The target is the flagellar protein FlgN from Eubacteriales.

Target sequence: MSENQNEVYIRIMLDTLYKKDKLLTSLIDITREQERLLEEKEFSMDSFESLMEDKEKFIVELNQLEDGFEALYQRLVKVLPEASGLWENIQKAQQLIRSIMDKSMTLQALEARNKERLLLYLAGKRQEIKSFKSGSKAAELYQHNMVNQHQDGQSYFLDKKK

Starting minibinder: MTRTLRRRYRIEEEEDDDGDRSFKAIVEVETPDDDVYVVGEARVPVDGDDDVARLLAQLYLARAI

Predicted starting complex, target first:
Amino acid sequence: MSENQNEVYIRIMLDTLYKKDKLLTSLIDITREQERLLEEKEFSMDSFESLMEDKEKFIVELNQLEDGFEALYQRLVKVLPEASGLWENIQKAQQLIRSIMDKSMTLQALEARNKERLLLYLAGKRQEIKSFKSGSKAAELYQHNMVNQHQDGQSYFLDKKK
Amino acid sequence: MTRTLRRRYRIEEEEDDDGDRSFKAIVEVETPDDDVYVVGEARVPVDGDDDVARLLAQLYLARAI
């Protein structure tokens, strides 16, 4: 019966929206932890990078949901106009989507602030290395050999990537 | 310093000259210079049920997130 298939697609829609909402909550929580690290007097790059690895796992999951959602969306365009009596499911989906949209905007704002603070930290570290070089002739010779081995870390900008 | 692009999501209700209503889902990117570019959109006609049409427009935005 086509109504049984319609209910299956609608439940898949709700499950997918729920998973997106939870993933965005997890990403926000980790990003706020990164914000707290950036506000501490002794910033730990190792801790920040560990949190970035955790975020990457959730971003992979979010991208996997996105791929499956495209096919689902094409089905829902045909299913939802013909699905009478699904008011409760429509309300629940709308609530989840409003939450997802709000969380996406919150996450983007947090990531933008964290990116700016991280870039300032890294710029300060490059200046400290340059000041050390100017302090000694012996350090200049030593640094010539070390520069071939030693490359300053590049900052990673937080963007959603596939 | 590198500036960050921001994605924005919105829904507009539209009515054309013939009185046909639709919801328009819009994904935008805002540049640091306050320029805004549309990078995705969908138009969902209202064909009897506002809640269904609105949900479909909202689902378009959710697929982009």
């Amino acid at each position: 019966m086509s109504e049984n298939q319609n209910e299956v697609y609608i439940r898949i829609m709700l499950d997918t929206l729920y998973k997106k909402d939870k993933l965005l909550t997890s990403l926000i929580d980790i990003t706020r932890e990164q914000e707290r690290l950036l506000e501490e007097k002794e910033f730990s790059m190792d801790s920040f990078e560990s949190l970035m690895e955790d975020k990457e796992k959730f971003i992979v999951e979010l991208n996997q949901l996105e791929d499956g959602f495209e096919a689902l969306y094409q089905r829902l365009v045909k299913v939802l106009p013909e699905a009478s009596g699904l008011w409760e499911n429509i309300q629940k989906a709308q609530q989840l989507i409003r939450s997802i949209m709000d969380k996406s905007m919150t996450l983007q704002a947090l990531e933008a602030r964290n990116k700016e603070r991280l870039l300032l930290y890294l710029a300060g570290k490059r200046q400290e290395i340059k000041s050390f070089k100017s302090g000694s002739k012996a350090a200049e010779l030593y640094q010539h050999n070390m520069v071939n081995q030693h490359q300053d870390g590049q900052s990673y900008f937080l963007d959603k990537k596939k | 310093m590198t500036r960050t692009l921001r994605r924005r999501y919105r829904i507009e209700e539209e009515e054309d000259d013939d009185g046909d209503r639709s919801f328009k889902a819009i994904v935008e990117v805002e540049t640091p210079d306050d320029d805004v570019y549309v990078v995705g959109e969908a138009r969902v006609p209202v064909d009897g049920d506002d809640d269904v049409a609105r949900l479909l427009a909202q689902l378009y935005l959710a697929r982009a997130i």

Every structure and outcome here is a computed prediction, not a laboratory measurement.

Step 1 swaps the binder's glutamine 58 to methionine and alanine 62 to glycine. Against the starting design, our first incumbent, the variant loses heavily on predicted affinity. In the binder's helix, Gln58 hydrogen-bonds to target Gln94, the Ala62 backbone bonds to target Lys20, and both rest against target Ile97. The variant cannot be placed reliably, perhaps because methionine forfeits a hydrogen bond while glycine loosens the helix.

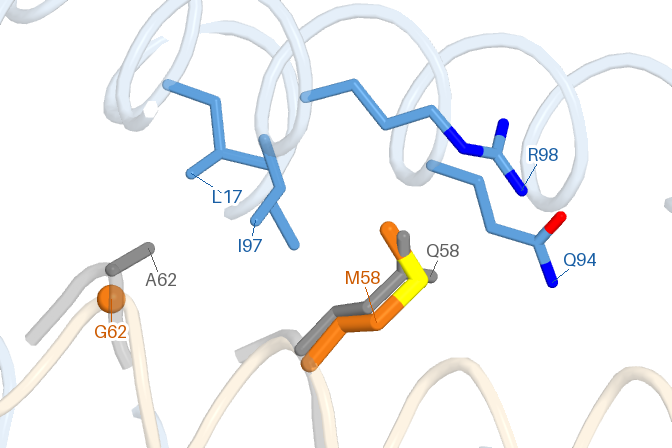
Glutamine 58 to methionine and alanine 62 to glycine, with old side chains gray, new ones orange, and target residues including Gln94 and Ile97 blue. Each close-up shows one of several predicted models, with close polar atoms joined by dashes; the text follows the consensus of the predictions, so the two can differ.

In step 2, tyrosine 60 to phenylalanine with isoleucine 65 to leucine is a large loss for predicted binding. The incumbent's Tyr60 leans on target Tyr73, and its terminal Ile65 meets target Ile100, Met101 and Ser104. Both swaps are conservative, yet no dependable complex emerges, and the old contacts do not explain why.

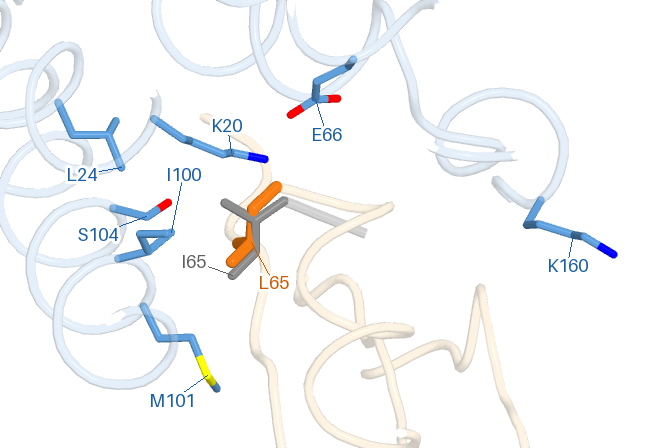
Isoleucine 65 to leucine, with target residues including Ile100, Met101 and Ser104.

Step 3 takes leucine 55 to isoleucine and glutamine 58 to isoleucine. Computationally, this binder binds far less favorably than the incumbent. Binder Leu55 nestles among target Met13, Leu80, Ile90, Ala93 and Gln94. The new placement is uncertain, but two side chains branching near the backbone may strain the helix, and isoleucine cannot keep the hydrogen bond to target Gln94.

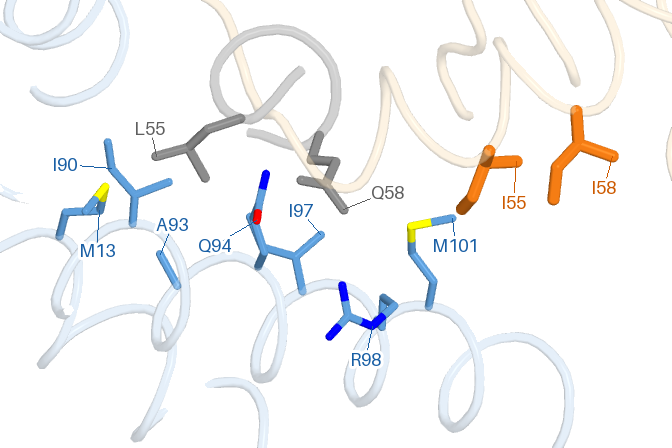
Leucine 55 to isoleucine and glutamine 58 to isoleucine, overlaid on the incumbent's pose beside target Met13, Ile90, Gln94 and Ile97.

Step 4 tries leucine 55 to phenylalanine and isoleucine 65 to glutamate on the binder: predicted binding is sharply down. No trustworthy arrangement is found. A rigid ring may not fit where Leu55 sits, and a charged glutamate may sit poorly against target Ile100 and Met101.

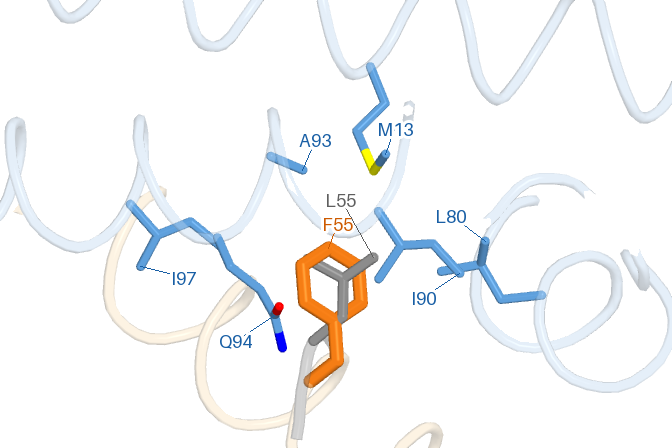
Leucine 55 to phenylalanine, with target Met13, Leu80, Ile90 and Ala93.

With valine 52 to isoleucine and alanine 62 to glycine in step 5, modelled binding worsens greatly. Val52, early in the binder's helix, touches target Leu80 and Pro81, whereas the variant has no clear docking position. Glycine is shared with step 1, which makes it a suspect, though the extra bulk at position 52 could also matter.

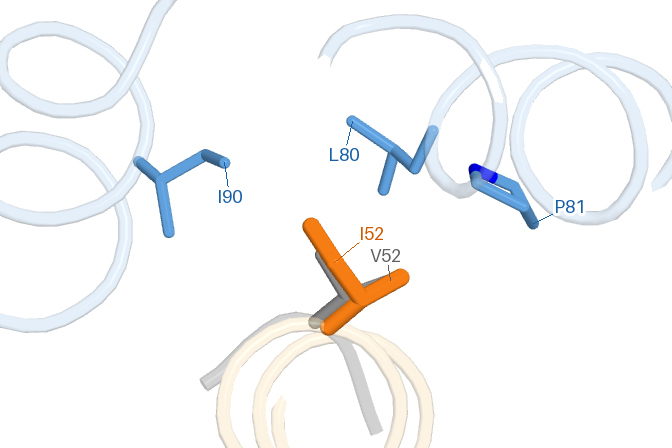
Valine 52 to isoleucine, with target Leu80, Pro81 and Ile90.

With valine 52 to glycine and arginine 54 to alanine in step 6, the binder is expected to hold the target much less firmly. Its position becomes uncertain. Glycine removes the side chain covering target Leu80 and Pro81. Binder Arg54 only grazes target Gln94, so any cost of losing it may lie within the binder's own fold.

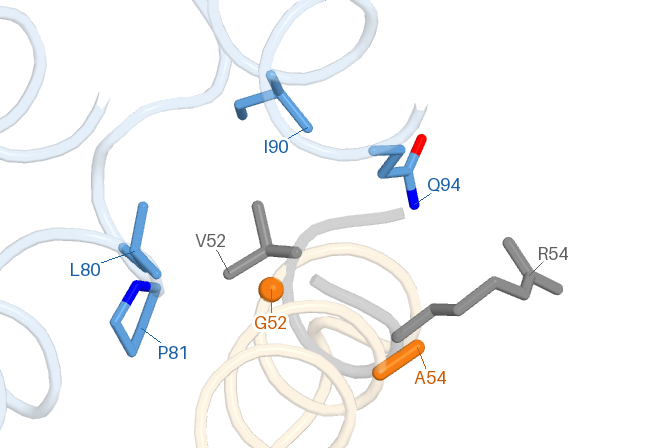
Valine 52 to glycine and arginine 54 to alanine, with target Leu80, Pro81 and Gln94.

Step 7 swaps leucine 56 to tyrosine and leucine 61 to glutamine, and the variant loses to the incumbent by a wide margin on predicted affinity. Binder Leu56 lies against target Val77 and Leu80, and binder Leu61 against target Met101. No reliable complex results. Plausibly, these greasy surfaces suit leucine better than a bulky phenol or a polar amide.

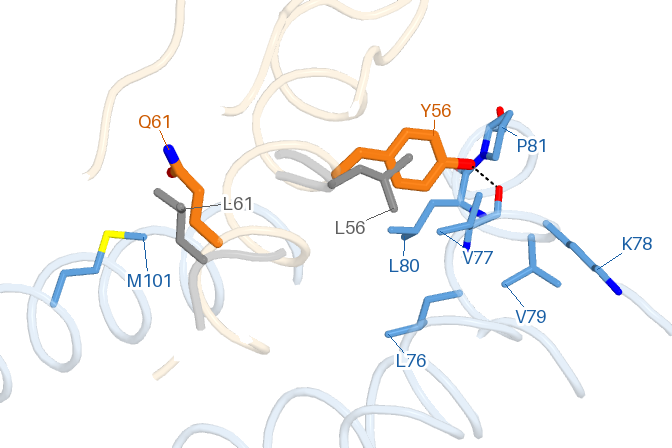
Leucine 56 to tyrosine and leucine 61 to glutamine, with target Val77, Leu80 and Met101.

In step 8, arginine 63 to phenylalanine with isoleucine 65 to arginine is a gain for predicted binding. Binder Arg63 lies along target Phe69 and Tyr73 and forms a salt bridge with Glu70. Its replacement settles among target Thr16, Leu17, Lys20, Glu66 and Phe69, where the ring probably buries more nonpolar surface. The new Arg65 leaves the patch around target Ile100, pairs with the acidic Glu66 and Asp67 of the target, and hydrogen-bonds to its Asn63 backbone.

Elsewhere, binder Tyr9 reaches target Met101, and binder Leu56 gains packing and a backbone hydrogen bond with target Tyr73. Either swap could drive the gain, and both enter the new incumbent.

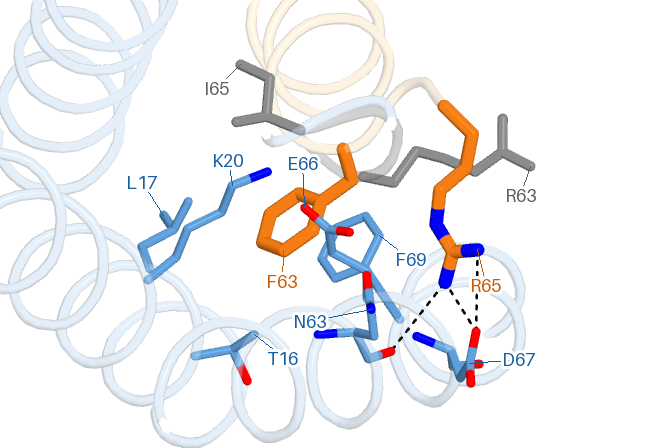
Arginine 63 to phenylalanine and isoleucine 65 to arginine, with target Leu17, Lys20, Glu66, Asp67 and Phe69.

Step 9 takes glutamine 58 to leucine and alanine 62 to valine. Computationally, its binding compares unfavorably with the incumbent's. Leucine still touches target Ile97 but gives up the hydrogen bond to Gln94. Valine keeps alanine's contacts and adds packing against target Lys20 and Ile100. That apparently fails to offset the missing bond, or valine's poorer fit to a helix.

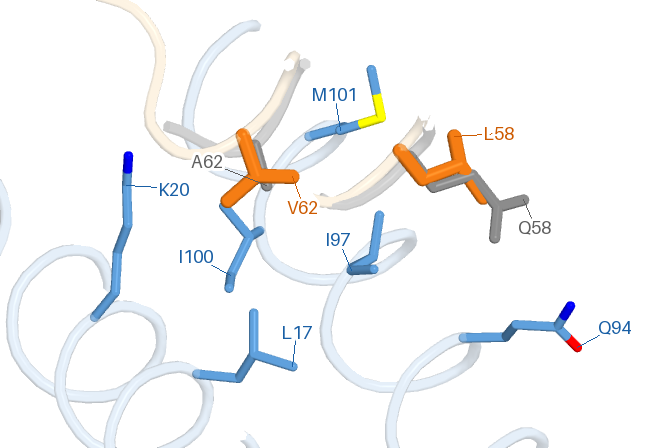
Glutamine 58 to leucine and alanine 62 to valine, with target Lys20, Gln94, Ile97 and Ile100.

Step 10 tries aspartate 51 to methionine and leucine 55 to tryptophan on the binder: computed binding is far down. Binder Asp51 only brushes target Trp87 and Ile90, while binder Leu55 fits between target Met13, Leu80 and Ala93. The variant finds no convincing seat. Tryptophan may be too large, and steps 3 and 4 also suggest a site shaped for leucine.

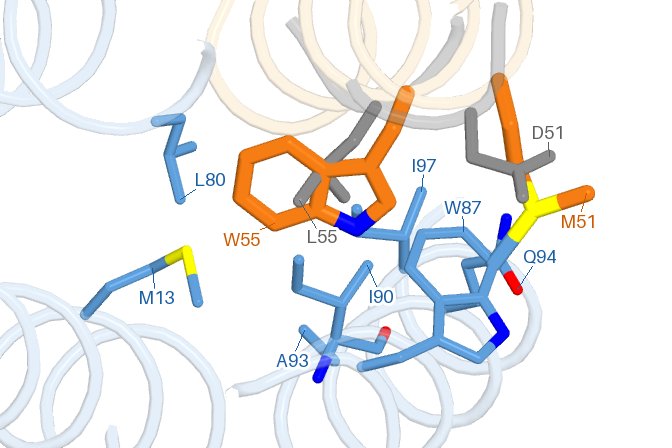
Aspartate 51 to methionine and leucine 55 to tryptophan, with target Met13, Leu80, Trp87 and Ala93.

With aspartate 49 to asparagine and tyrosine 60 to tryptophan in step 11, predicted binding improves. The incumbent's Tyr60 only skims target Tyr73, whereas the broader tryptophan ring rests against it. Binder position 49, in a loop, has no lasting target contact before or after, and binder Arg65 loses its hydrogen bond to target Asn63. Aromatic packing is a plausible explanation, although removing a charge could also contribute. Both swaps carry forward.

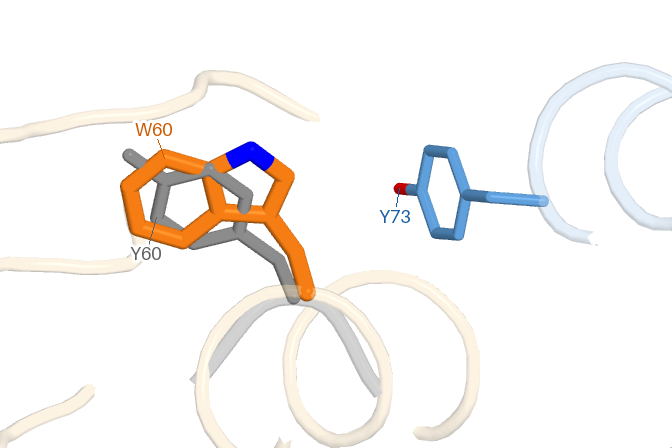
Tyrosine 60 to tryptophan, with target Tyr73.

Step 12 swaps tyrosine 9 to lysine and valine 52 to alanine, and the variant roughly ties with the incumbent on predicted affinity. On the binder's first strand, lysine keeps contact with target Met101 but not Met105. Alanine still reaches target Leu80 and Pro81. Binder Asn49 gains a hydrogen bond to the target's Pro81 backbone, and binder Leu61 meets target Met101, so gains may balance losses. The incumbent stays.

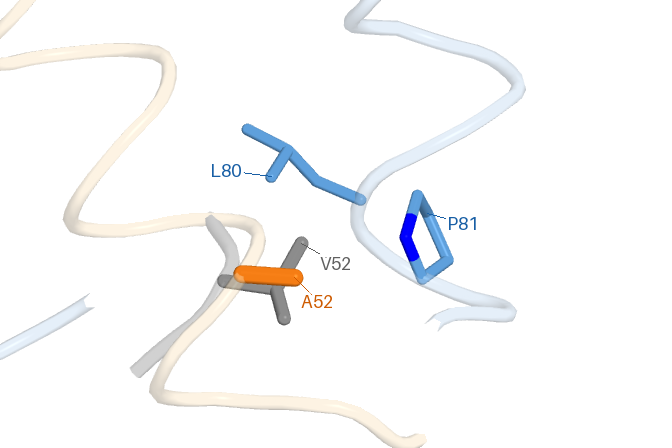
Valine 52 to alanine, with target Leu80 and Pro81.

In step 13, aspartate 51 to glutamate with leucine 56 to alanine is a loss for modelled binding. Alanine preserves the backbone hydrogen bond to target Tyr73 but sheds leucine's packing against target Tyr73, Leu76, Val77 and Leu80. Glutamate loses a faint touch on target Trp87. The binder shifts, and although its Leu61 picks up target Met101, the vacated hydrophobic patch likely costs more.

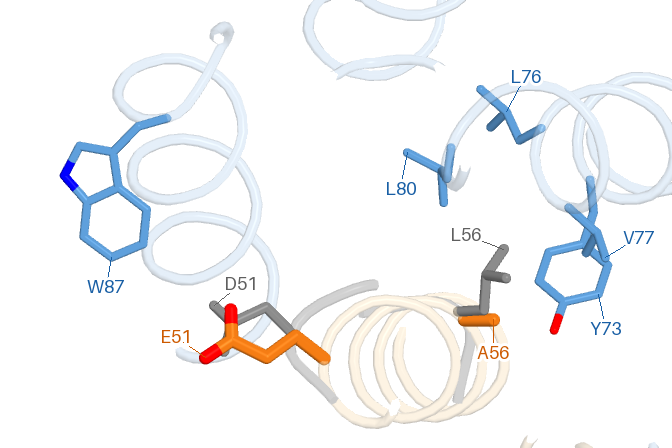
Aspartate 51 to glutamate and leucine 56 to alanine, with target Tyr73, Leu76, Val77, Leu80 and Trp87.

Step 14 takes threonine 2 to tyrosine and arginine 7 to serine. Computationally, this binder binds much less favorably than the incumbent. Tyrosine reaches target Glu116 and Leu119 from a loop position that had no stable partner. On the first strand, binder Arg7 makes a backbone hydrogen bond with target Gln108, which serine hardly touches. The binder moves, and either the lost bond or the new contact may pull it out of register.

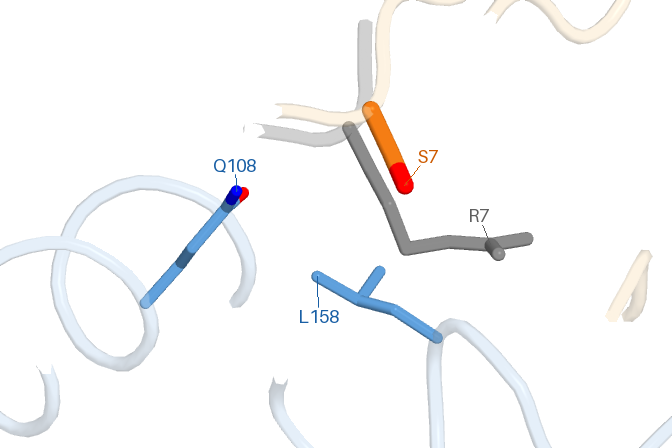
Arginine 7 to serine, with target Gln108 and Leu158.

Step 15 tries threonine 2 to glutamate and leucine 59 to asparagine on the binder: predicted binding is steeply down. Binder Leu59 occupies a hydrophobic pocket formed by target Met13, Leu17, Phe69, Tyr73 and Ile97. The variant has no well-defined placement, consistent with the cost of burying a polar amide among these residues.

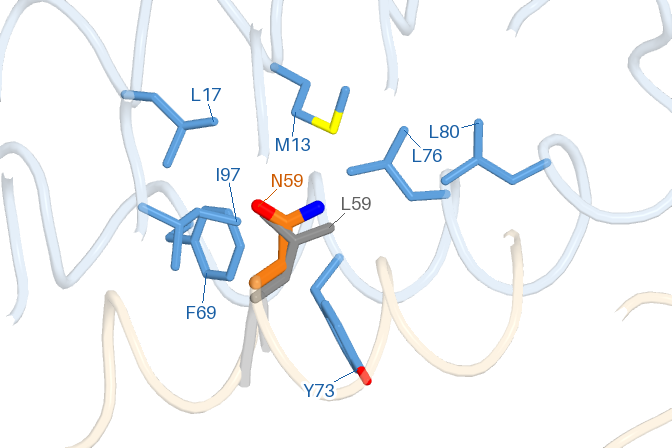
Leucine 59 to asparagine, with target Met13, Leu17, Phe69, Tyr73 and Ile97.

With tryptophan 60 to isoleucine and alanine 62 to tryptophan in step 16, computed binding worsens severely. Isoleucine still touches target Tyr73. The new tryptophan keeps the backbone bond to target Lys20 but trades target Ile97 for Ile100, Met101 and Ser104. The binder is displaced, and its Leu56 and Gln58 lose their hydrogen bonds to target Tyr73 and Gln94. The large ring may be levering the helix from its seat.

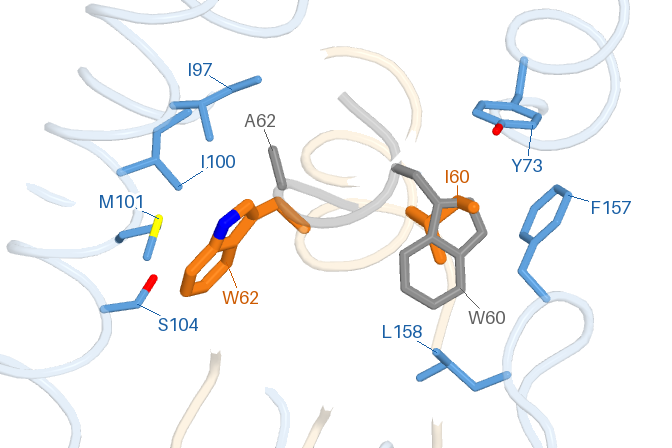
Tryptophan 60 to isoleucine and alanine 62 to tryptophan, with target Tyr73, Ile97, Ile100, Met101 and Ser104.

With threonine 2 to methionine and leucine 59 to valine in step 17, the binder is predicted to hold the target less firmly. Position 2 remains without a steady partner. Valine retains target Phe69, Tyr73 and Ile97 but loses Met13 and Leu17, suggesting it is too short for the pocket. The binder repositions, and its Phe63 picks up target Leu65.

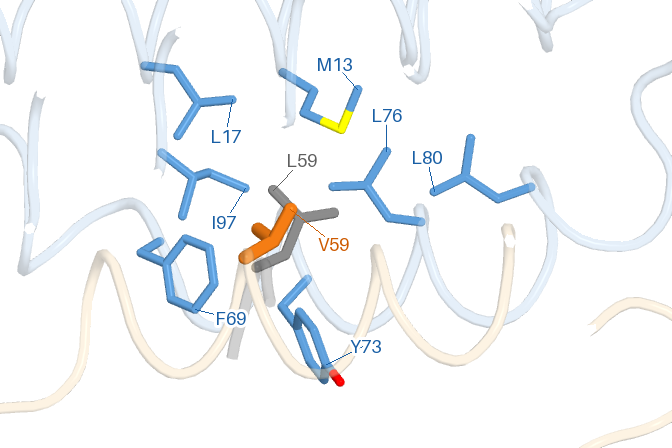
Leucine 59 to valine, with target Met13, Leu17, Phe69, Tyr73 and Ile97.

Step 18 swaps arginine 7 to asparagine and leucine 59 to isoleucine, and the binder's expected grip is weaker than the incumbent's. Asparagine loses the backbone hydrogen bond and only grazes target Met105 and Gln108. Isoleucine keeps target Met13, Phe69 and Tyr73 but misses Leu17 and Ile97 as the binder shifts. Since it matches leucine in size, shape may matter here, though the strand swap clouds the comparison.

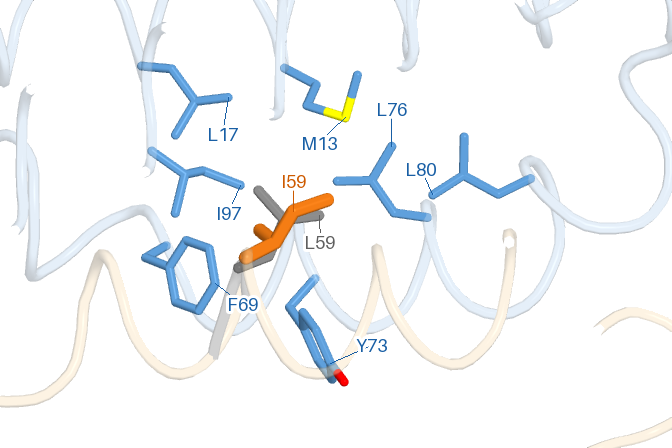
Leucine 59 to isoleucine, with target Met13, Leu17, Phe69, Tyr73 and Ile97.

Step 19 takes tyrosine 9 to histidine and alanine 62 to glycine. Against the incumbent, the variant loses on predicted affinity. Histidine holds target Met101 but not Met105, while glycine keeps the backbone bond to target Lys20 and loses Ile97. The binder moves, bringing its Asp51 against target Trp87. Losing target Met105 is tolerated in step 12, so glycine's flexibility and missing methyl group seem the likelier cause.

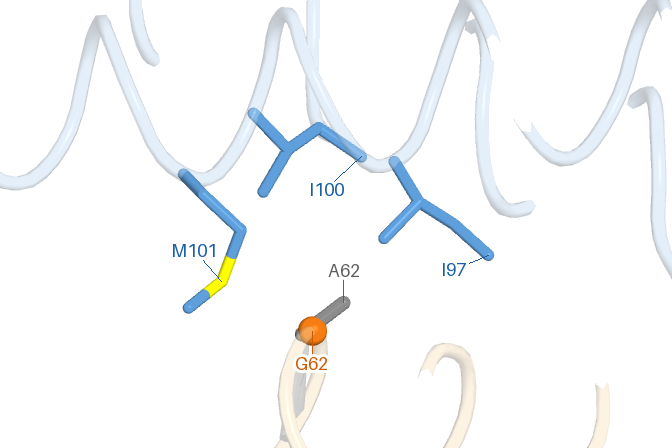
Alanine 62 to glycine, with target Ile97, Ile100 and Met101.

The best design overall is the incumbent from step 11, with a confidently modelled interface and far better predicted binding than the start. It carries aspartate 49 to asparagine, tyrosine 60 to tryptophan, arginine 63 to phenylalanine and isoleucine 65 to arginine.

Final sequence: MTRTLRRRYRIEEEEDDDGDRSFKAIVEVETPDDDVYVVGEARVPVDGNDDVARLLAQLWLAFAR

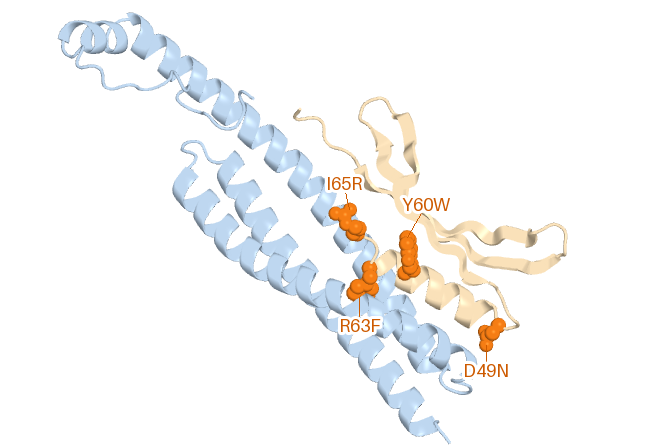
The whole final complex, with the target pale blue, the binder pale orange, and side chains that differ from the start as orange spheres.

The predictions favor a binder helix that lays Leu55, Leu56 and Leu59 into the hydrophobic surface between the target's helices, with Leu59 in the pocket lined by target Met13, Leu17, Phe69, Tyr73 and Ile97. They favor aromatic side chains further along, with binder Trp60 on target Tyr73 and binder Phe63 beside target Leu17 and Phe69, and a small alanine at position 62. Hydrogen bonds from binder Gln58 to target Gln94 and from binder Arg7 to target Gln108 appear worth keeping. Binder Asn49 and Arg65 accompany gains but are not among the main final contacts, and positions 9 and 52 tolerate lysine and alanine together.

Because the swaps come in pairs, each single-position preference is an inference. Overall, the predictions disfavor shortening, rebranching, enlarging or adding polarity to the central leucines, putting glycine in the helix, and crowding position 62.